Researcher: The target is a putative DNA packaging protein from Paeniclostridium, or possibly one domain of it: MILTLEETKKFLKVDFDDDDEDIQDCIDAAEEYLKDATGKEFTSENKRAKRYCKILVNEWYKDKGLMEEEKRKKRVRFSLQTIMTQLKYGD

The starting nanobody, numbered sequentially along its chain, is: QVQLQESGGGLVQAGGSLRLSCAASGNTSFFFIMGWYRQAPGKEREFVAAIFRSGRQNYADSVKGRFTISRDNAKNTVYLQMNSLKPEDTAVYYCASAGGDYWGQGTQVTVSS

Structure prediction before any mutation:
Amino acid sequence: MILTLEETKKFLKVDFDDDDEDIQDCIDAAEEYLKDATGKEFTSENKRAKRYCKILVNEWYKDKGLMEEEKRKKRVRFSLQTIMTQLKYGD
Amino acid sequence: QVQLQESGGGLVQAGGSLRLSCAASGNTSFFFIMGWYRQAPGKEREFVAAIFRSGRQNYADSVKGRFTISRDNAKNTVYLQMNSLKPEDTAVYYCASAGGDYWGQGTQVTVSS
């Protein structure tokens, strides 16, 4: 387990419960994506894994996939690729 | 992994309607949000609509009131009902899941004036 629902709601600045199911789905998908991509299981102690999952959950939950600007999409993708490389080979 | 198969595209007169479908298969963990993007010739791919497993929907401003997204969770299928079509809606429409990490091959929608 990398992210808890409560800490995730805090960094997303969500102070209501109506979206808990959607947020938990995002958390689970992010952890599954990371496990599939690296072949590793991480915990909340790995700060890079936590950062990776936070970026994904924020993009998915807040509909950042509405990123209409190609430059912004490239910047997010570059950050994710950089962190992924560090997770595969740096730790 | 995830596989996405679009259908329902075609040629239609302005003011007409089409319904697109997207069947998803593979790891269901990645079907928590599904949606549609489109790309016209010479333009960047743009967001159209998305729907969460819970049913919560989001739309681009350019299609609000004309397009409706829906999903059938038992079939892992998402639909896009497109009404009041305009020539500027002409594009290749792509199904996407997991925030755009997985994409289908696209289906052409052509709206003639």
């Amino acid at each position: 387990m990398i992210l808890t629902l409560e800490e995730t709601k805090k960094f997303l600045k969500v102070d209501f419960d109506d979206d808990d199911e959607d947020i938990q789905d995002c958390i689970d998908a992010a952890e599954e994506y990371l496990k599939d991509a690296t072949g590793k299981e991480f915990t909340s102690e790995n700060k890079r894994a936590k950062r990776y999952c936070k970026i994904l959950v924020n993009e998915w939950y807040k509909d950042k996939g509405l990123m209409e600007e190609e430059k912004r999409k490239k910047r997010v993708r570059f950050s994710l690729q950089t962190i992924m490389t560090q997770l595969k080979y740096g730790d | 992994q995830v596989q996405l198969q679009e259908s329902g595209g075609g040629l239609v007169q302005a003011g007409g309607s089409l319904r697109l479908s997207c069947a998803a298969s593979g790891n269901t963990s990645f079907f928590f949000i599904m949606g549609w993007y489109r790309q016209a010739p010479g333009k960047e791919r743009e967001f159209v609509a998305a729907i969460f497993r819970s049913g919560r929907q989001n739309y681009a401003d350019s299609v609000k009131g004309r397009f409706t997204i829906s999903r059938d969770n038992a079939k892992n299928t998402v639909y896009l009902q497109m009404n009041s079509l305009k020539p500027e809606d002409t594009a290749v429409y792509y199904c996407a899941s997991a925030g755009g990490d997985y994409w289908g091959q696209g289906t052409q929608v052509t709206v003639s004036s």

Modeller: All structures and binding effects discussed here are inferred by computation, not measured.

Researcher: What happens in the first trial, with Phe30 to Met and Phe32 to Leu in the binder's CDR1?

Modeller: The pair is predicted to be deleterious. Met30 keeps the target's Tyr33 but loses its Ala29 and Glu32. Leu32 still meets the target's Asp25, Cys26, Ala29 and Trp60. New contacts appear at binder Asn27 and Ile33, but binder Ala98 loses its backbone hydrogen bond to Trp60. Neither replacement can be blamed alone.

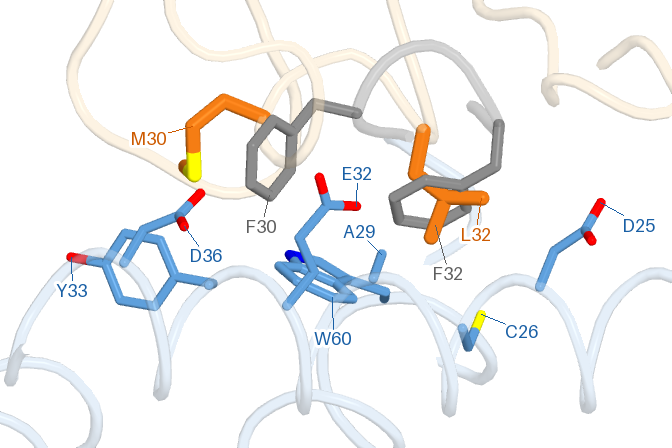
Phe30 to Met and Phe32 to Leu, with old side chains gray, new ones orange, and target residues including Tyr33 and Trp60 blue. Only one of the repeated predictions is pictured each time, with dashes for its possible hydrogen bonds; a bond that most other predictions lack is treated as absent in the text.

Researcher: What about Arg53 to Glu in CDR2?

Modeller: It is predicted to bind worse. Arg53 forms a salt bridge with the target's Asp25, so glutamate would probably turn attraction into repulsion. That is an inference, since the variant has no reliable modelled position.

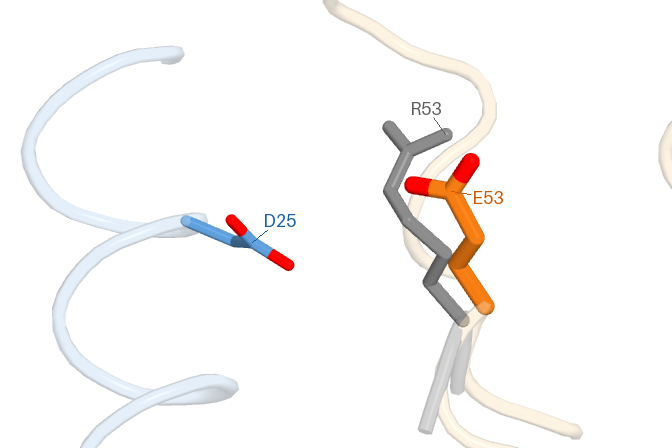
Arg53 to Glu beside the target's Asp25.

Researcher: And Phe32 to Tyr, with Phe52 to Trp and Ser54 to Arg in CDR2?

Modeller: The predicted effect is negative. In the parent sequence, Phe52 rests against the target's Asp22 and Ser54 hydrogen bonds to it. All three side chains grow, which may crowd the interface, but their new contacts are too uncertain to describe.

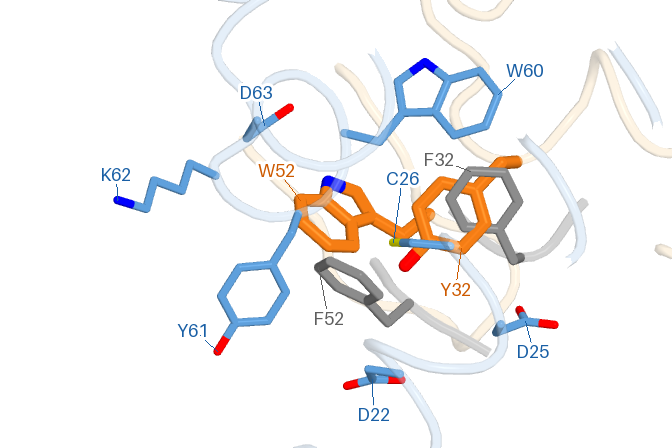
Phe32 to Tyr and Phe52 to Trp near the target's Asp22, Asp25 and Trp60.

Researcher: How does Ala98 to Pro in CDR3 fare?

Modeller: It is predicted to be neutral. Proline has no amide hydrogen, and the backbone hydrogen bond to the target's Trp60 disappears. Its ring instead meets the target's Leu66, which may compensate. Ala98 stays.

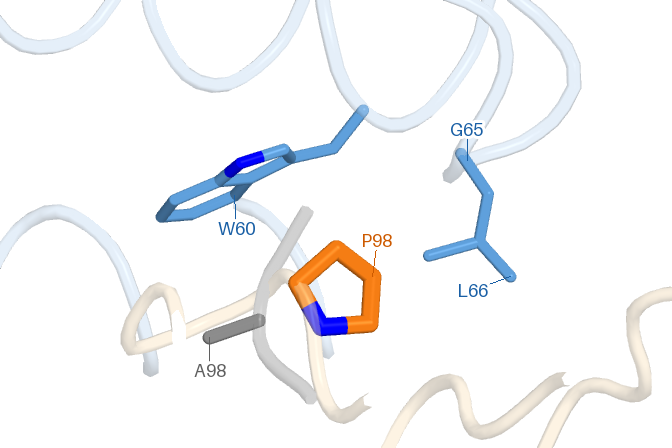
Ala98 to Pro with the target's Trp60, Gly65 and Leu66.

Researcher: What does Phe52 to Asn do?

Modeller: It is predicted to destabilize the complex. Packing against the target's Asp22 gives way to a hydrogen bond with it, and binder Asn27 and Ile33 add contacts. The broad ring may be worth more than a polar bond that must compete with water.

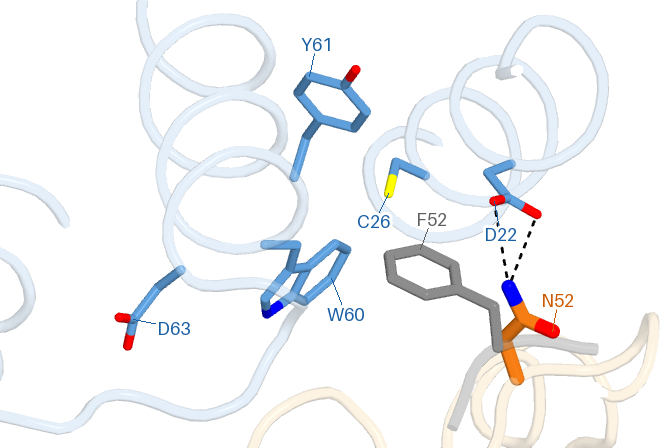
Phe52 to Asn near the target's Asp22, Trp60 and Tyr61.

Researcher: Suppose Ser29 to Tyr in CDR1 comes with Gly99 to Ala and Asp101 to Ser in CDR3?

Modeller: Predicted binding is about the same. Tyr29 lies against the target's Asp28 and Glu32, where serine only grazes that helix. Ala99 makes firmer contact with the target's Trp60, while Ser101 remains peripheral. The added contact brings no clear gain, and the parent sequence stands.

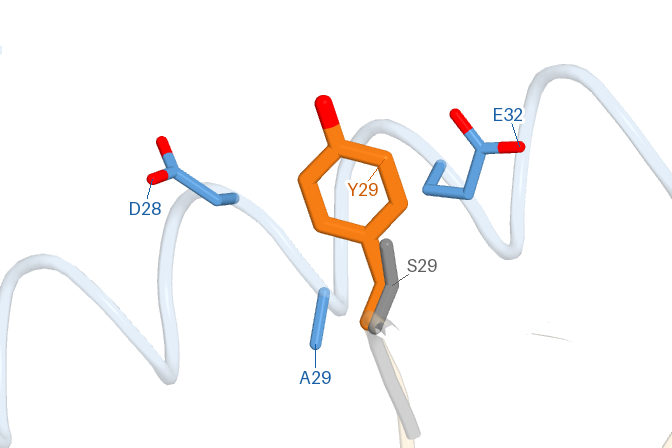
Ser29 to Tyr beside the target's Asp28, Ala29 and Glu32.

Researcher: What about Thr28 to Ile and Phe32 to Asn in CDR1, plus Asp101 to Thr?

Modeller: This trial is predicted to be strongly deleterious, and it yields no dependable structure. Thr28 and Asp101 have little contact to lose, whereas Phe32 sits between the target's Asp25, Cys26, Ala29 and Trp60. Removing that ring is a plausible cause, though it isn't isolated.

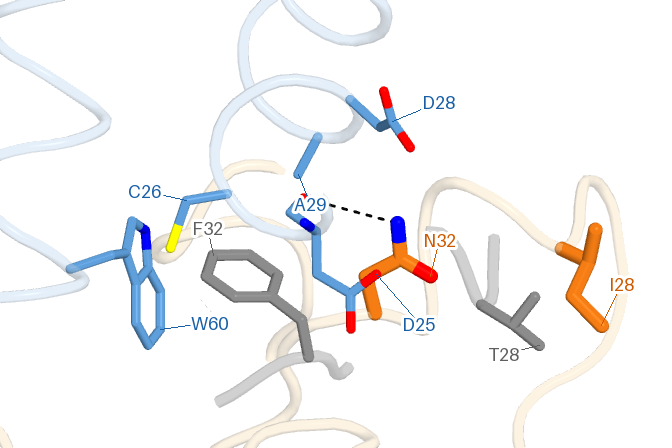
Phe32 to Asn and Thr28 to Ile near the target's Asp25, Asp28 and Trp60.

Researcher: And Phe30 to Met, Phe52 to Glu and Arg53 to Gln?

Modeller: That variant is predicted to bind far worse. Its placement is unclear, but it gives up two contacting rings and the charge that pairs with the target's Asp25. Glu52 would also bring a negative charge toward the target's Asp22, probably a poor match.

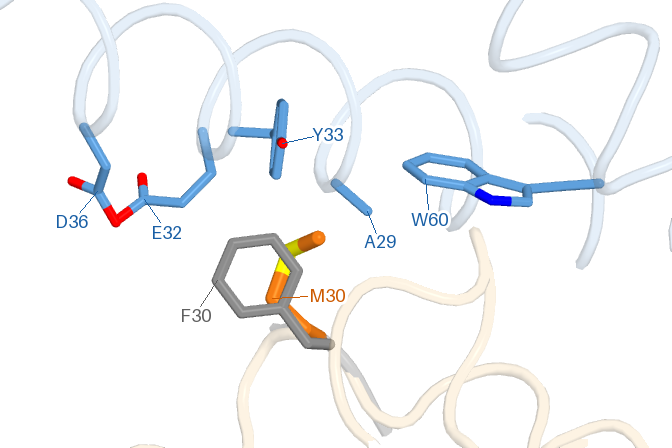
Phe30 to Met, overlaid on the parent's pose, near the target's Ala29, Glu32 and Tyr33.

Researcher: What is the effect of Tyr102 to Phe in CDR3?

Modeller: It is predicted to be neutral and isn't kept. Tyr102 only brushes the target's Tyr33, and Phe102 makes no lasting contact, so the hydroxyl seems to matter little.

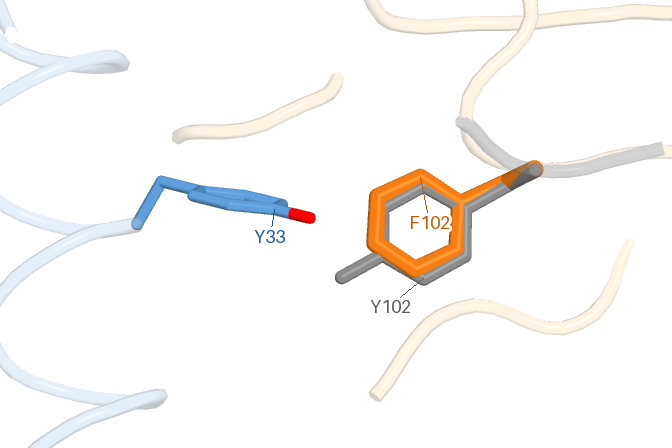
Tyr102 to Phe with the target's Tyr33.

Researcher: And Phe30 to Tyr?

Modeller: The predicted effect is neutral. The ring stays against the target's Tyr33, and hydrogen bonds form to that residue's backbone and to target Asp36. Packing with the target's Ala29 and Glu32 is lost, perhaps offsetting these and other gains. Phe30 remains.

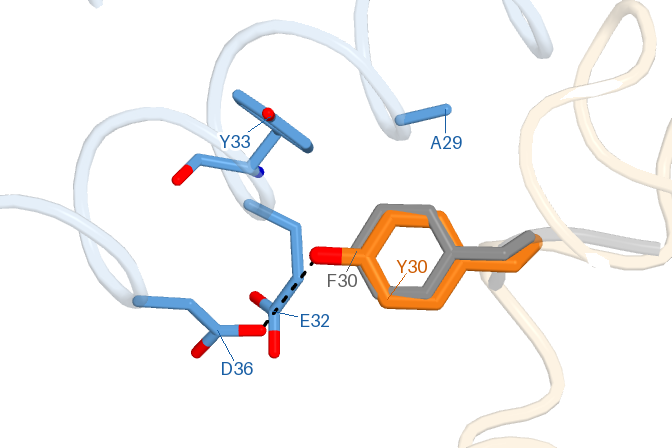
Phe30 to Tyr among the target's Ala29, Glu32, Tyr33 and Asp36.

Researcher: How about Phe32 to Val, Phe52 to Ile and Tyr102 to Trp?

Modeller: Together they are predicted to destabilize the complex greatly, and no trustworthy arrangement emerges. Smaller, branched side chains may fail to cover the target's Trp60 and Asp22 as the two rings do. Any effect of Trp102 can't be separated out.

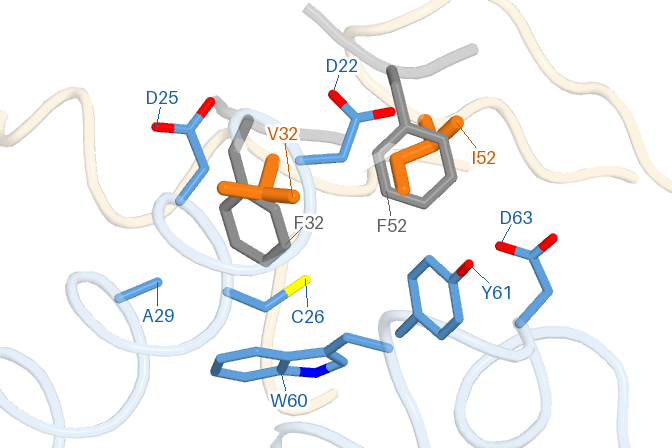
Phe32 to Val and Phe52 to Ile near the target's Asp22, Cys26 and Trp60.

Researcher: What happens with Ala98 to Val?

Modeller: It is predicted to bind about equally well. The backbone hydrogen bond to the target's Trp60 is exchanged for nonpolar contact with the same residue, apparently an even trade. The parent sequence is unchanged.

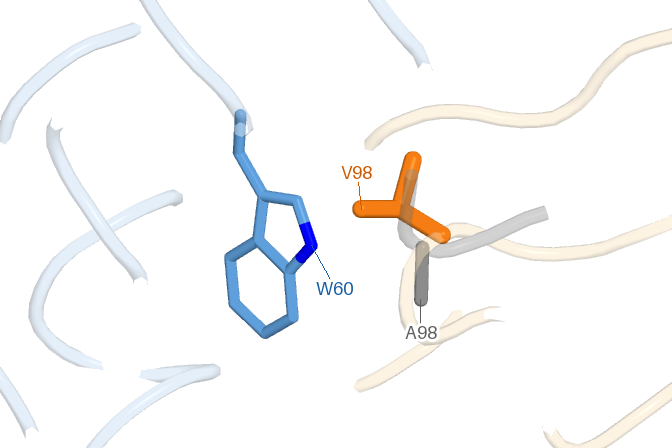
Ala98 to Val beside the target's Trp60.

Researcher: And Ile33 to Ser in CDR1, with Phe52 to Thr?

Modeller: The predicted effect is strongly negative. Ile33 makes only glancing contact with the target's Trp60, while Phe52 covers its Asp22. Small polar replacements may strip away useful surface or loosen the loops, but the variant can't be placed well enough to tell.

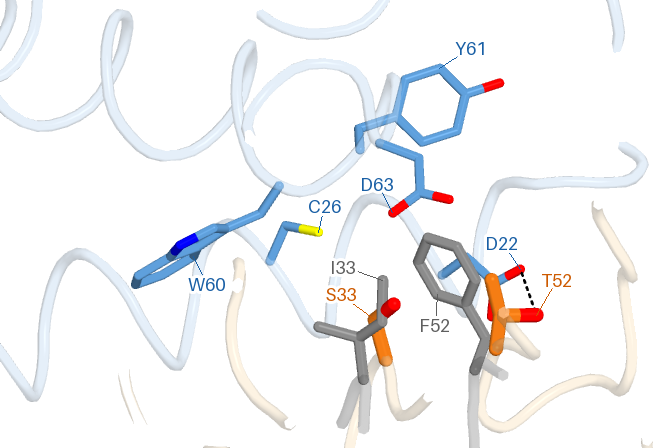
Phe52 to Thr and Ile33 to Ser near the target's Asp22, Cys26 and Trp60.

Researcher: What about Phe32 to Asn with Ala98 to Leu?

Modeller: This pair is predicted to be beneficial, and the variant becomes the parent sequence. Asn32 keeps contact with the target's Asp25 and Ala29 but gives up Cys26 and Trp60. Leu98 retains the backbone hydrogen bond to Trp60, binder Ile33 now leans on that tryptophan, and framework Tyr37 hydrogen bonds to the backbone of target Leu66. Since Asn32 fares badly in the earlier combination with Ala98 present, a larger residue at 98 may complement a smaller one at 32.

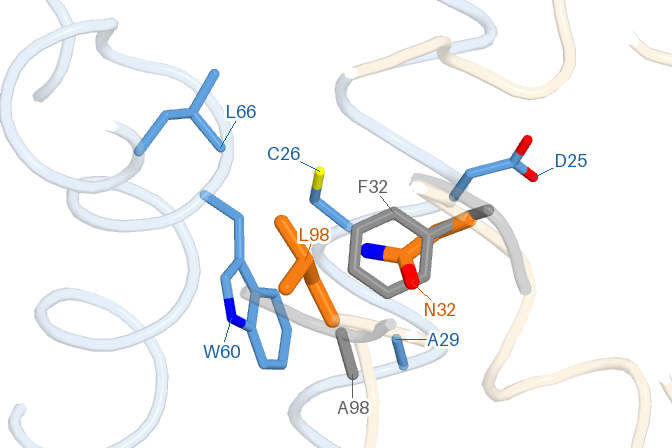
Phe32 to Asn and Ala98 to Leu with the target's Asp25, Ala29, Trp60 and Leu66.

Researcher: From there, what do Asn32 to Gly and Ser54 to Arg do?

Modeller: They are predicted to be highly deleterious, with no credible bound structure. Glycine removes the side chain touching the target's Asp25 and Ala29, and arginine replaces a short hydrogen bond partner of its Asp22. Both variants containing Arg54 fare poorly, hinting that a complementary charge isn't enough, although neither tests it alone.

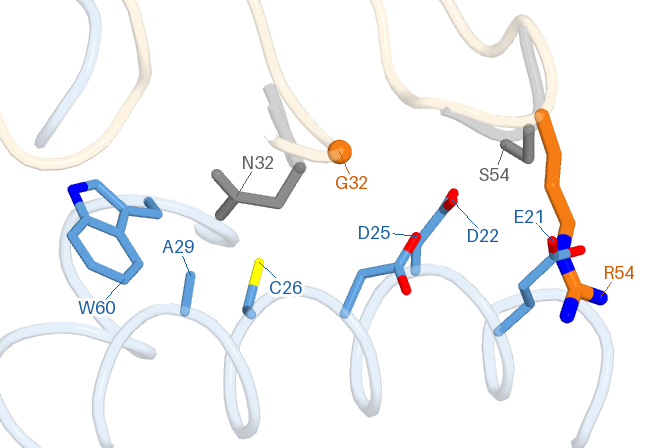
Ser54 to Arg and Asn32 to Gly, overlaid on the parent's pose, near the target's Asp22, Asp25 and Ala29.

Researcher: And Asp101 to Ile?

Modeller: It is predicted to stabilize the complex and is carried forward. Asp101 has no steady partner, whereas Ile101 reaches the target's Tyr33. Elsewhere, binder Phe47 and Tyr59 gain contacts with target Lys64, while binder Tyr37 and Asn58 lose hydrogen bonds. Shedding a negative charge near an acidic target may help, but serine and threonine also do that in earlier combinations without a gain, so the nonpolar contact is the likelier reason.

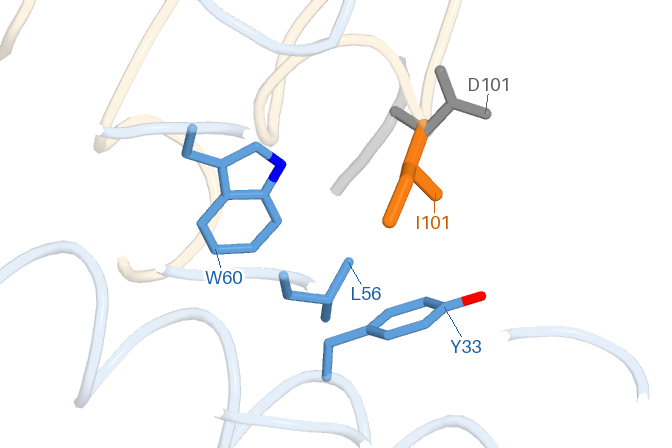
Asp101 to Ile with the target's Tyr33, Leu56 and Trp60.

Researcher: What comes of Ser29 to Tyr, Phe30 to Tyr and Gly99 to Leu?

Modeller: The set is predicted to be neutral and isn't adopted. Tyr29 adds the target's Asp28 to its Glu32 contact, Tyr30 hydrogen bonds to target Asp36, and Leu99 settles against target Trp60. The binder shifts, gaining a salt bridge from Arg53 to the target's Glu21 but losing its hold on Lys64, so gains and losses may cancel.

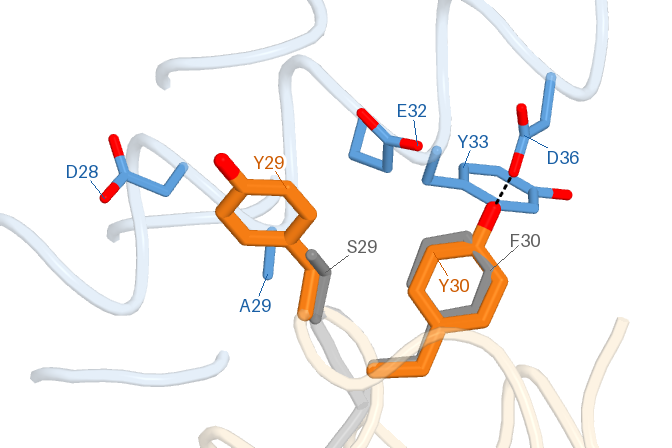
Ser29 to Tyr and Phe30 to Tyr near the target's Asp28, Glu32, Tyr33 and Asp36.

Researcher: And Ser29 to Tyr and Phe30 to Tyr with Tyr102 to Ile?

Modeller: This variant is predicted to bind better and becomes the parent sequence. Tyr29 again spans the target's Asp28 and Glu32, while Tyr30 leaves Glu32, keeps Tyr33 and hydrogen bonds to Asp36. The binder shifts here too, with Arg53 reaching target Glu21 and Asn32 bonding to the backbone of target Asp25. Ile102 loses the contact that Tyr102 makes with Tyr33. The advantage over the previous trial lies in adding Ile102, keeping Gly99, or both, and the contacts don't explain it.

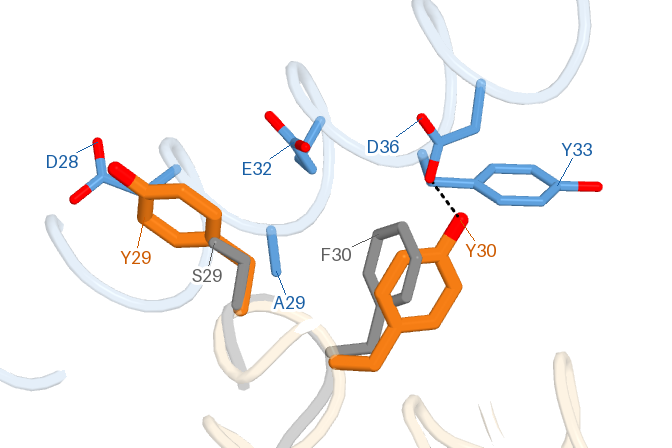
Ser29 to Tyr and Phe30 to Tyr beside the target's Asp28, Glu32, Tyr33 and Asp36.

Researcher: What about Asn32 to Phe and Leu98 to Ala, restoring the starting residues there?

Modeller: The predicted effect is large and negative. Phe32 regains its original neighbours but loses asparagine's hydrogen bond to the backbone of target Asp25. Leu98 sits against the target's Ala29 and Trp60 and bonds to Trp60 through its backbone, whereas Ala98 hardly reaches that residue. The binder moves, and its Tyr30, Ile33 and Glu44 lose packing contacts. This supports keeping Asn32 and Leu98 as a pair, without showing which matters more.

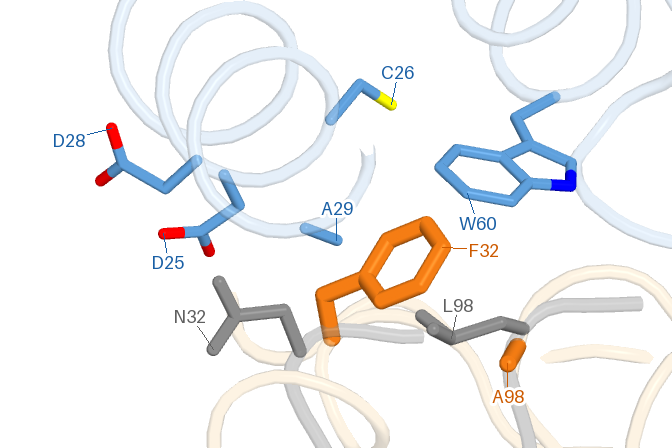
Asn32 to Phe and Leu98 to Ala among the target's Asp25, Cys26, Ala29 and Trp60.

Researcher: Which design is best overall?

Modeller: The one carrying Ser29 to Tyr, Phe30 to Tyr, Phe32 to Asn, Ala98 to Leu, Asp101 to Ile and Tyr102 to Ile. It is predicted to bind far better than the start, with a confidently modelled interface. Its sequence is: QVQLQESGGGLVQAGGSLRLSCAASGNTYYFNIMGWYRQAPGKEREFVAAIFRSGRQNYADSVKGRFTISRDNAKNTVYLQMNSLKPEDTAVYYCASLGGIIWGQGTQVTVSS

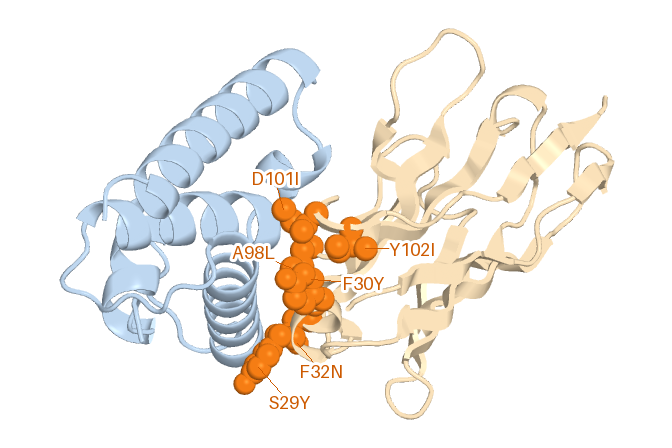
The final complex, with the target pale blue, the binder pale orange, and side chains that differ from the start as orange spheres.

Researcher: So what does this target want from a binder?

Modeller: Against the target's acidic Glu21, Asp22 and Asp25, the predictions favor a CDR2 with salt bridges from Arg53 and Arg56, a small hydrogen bonding residue at 54, and phenylalanine at 52. Around the target's Trp60, they favor aliphatic Ile33 and Leu98, paired with a compact, polar Asn32 facing Asp25. Nonpolar Ile101 suits the target's Tyr33 and is the only replacement predicted to help on its own. Tyrosines at binder positions 29 and 30 cover the target helix from Asp28 to Asp36, though their predicted benefit appears only alongside Ile102 and Gly99.

The predictions argue against acidic residues facing the acidic patch and against replacing Phe52, since every variant that does so loses ground. They also discourage shrinking position 32 without Leu98 beside it, or combining Gly32 with Arg54. Extra contacts often leave predicted binding unchanged, so neighbouring side chains are best chosen together.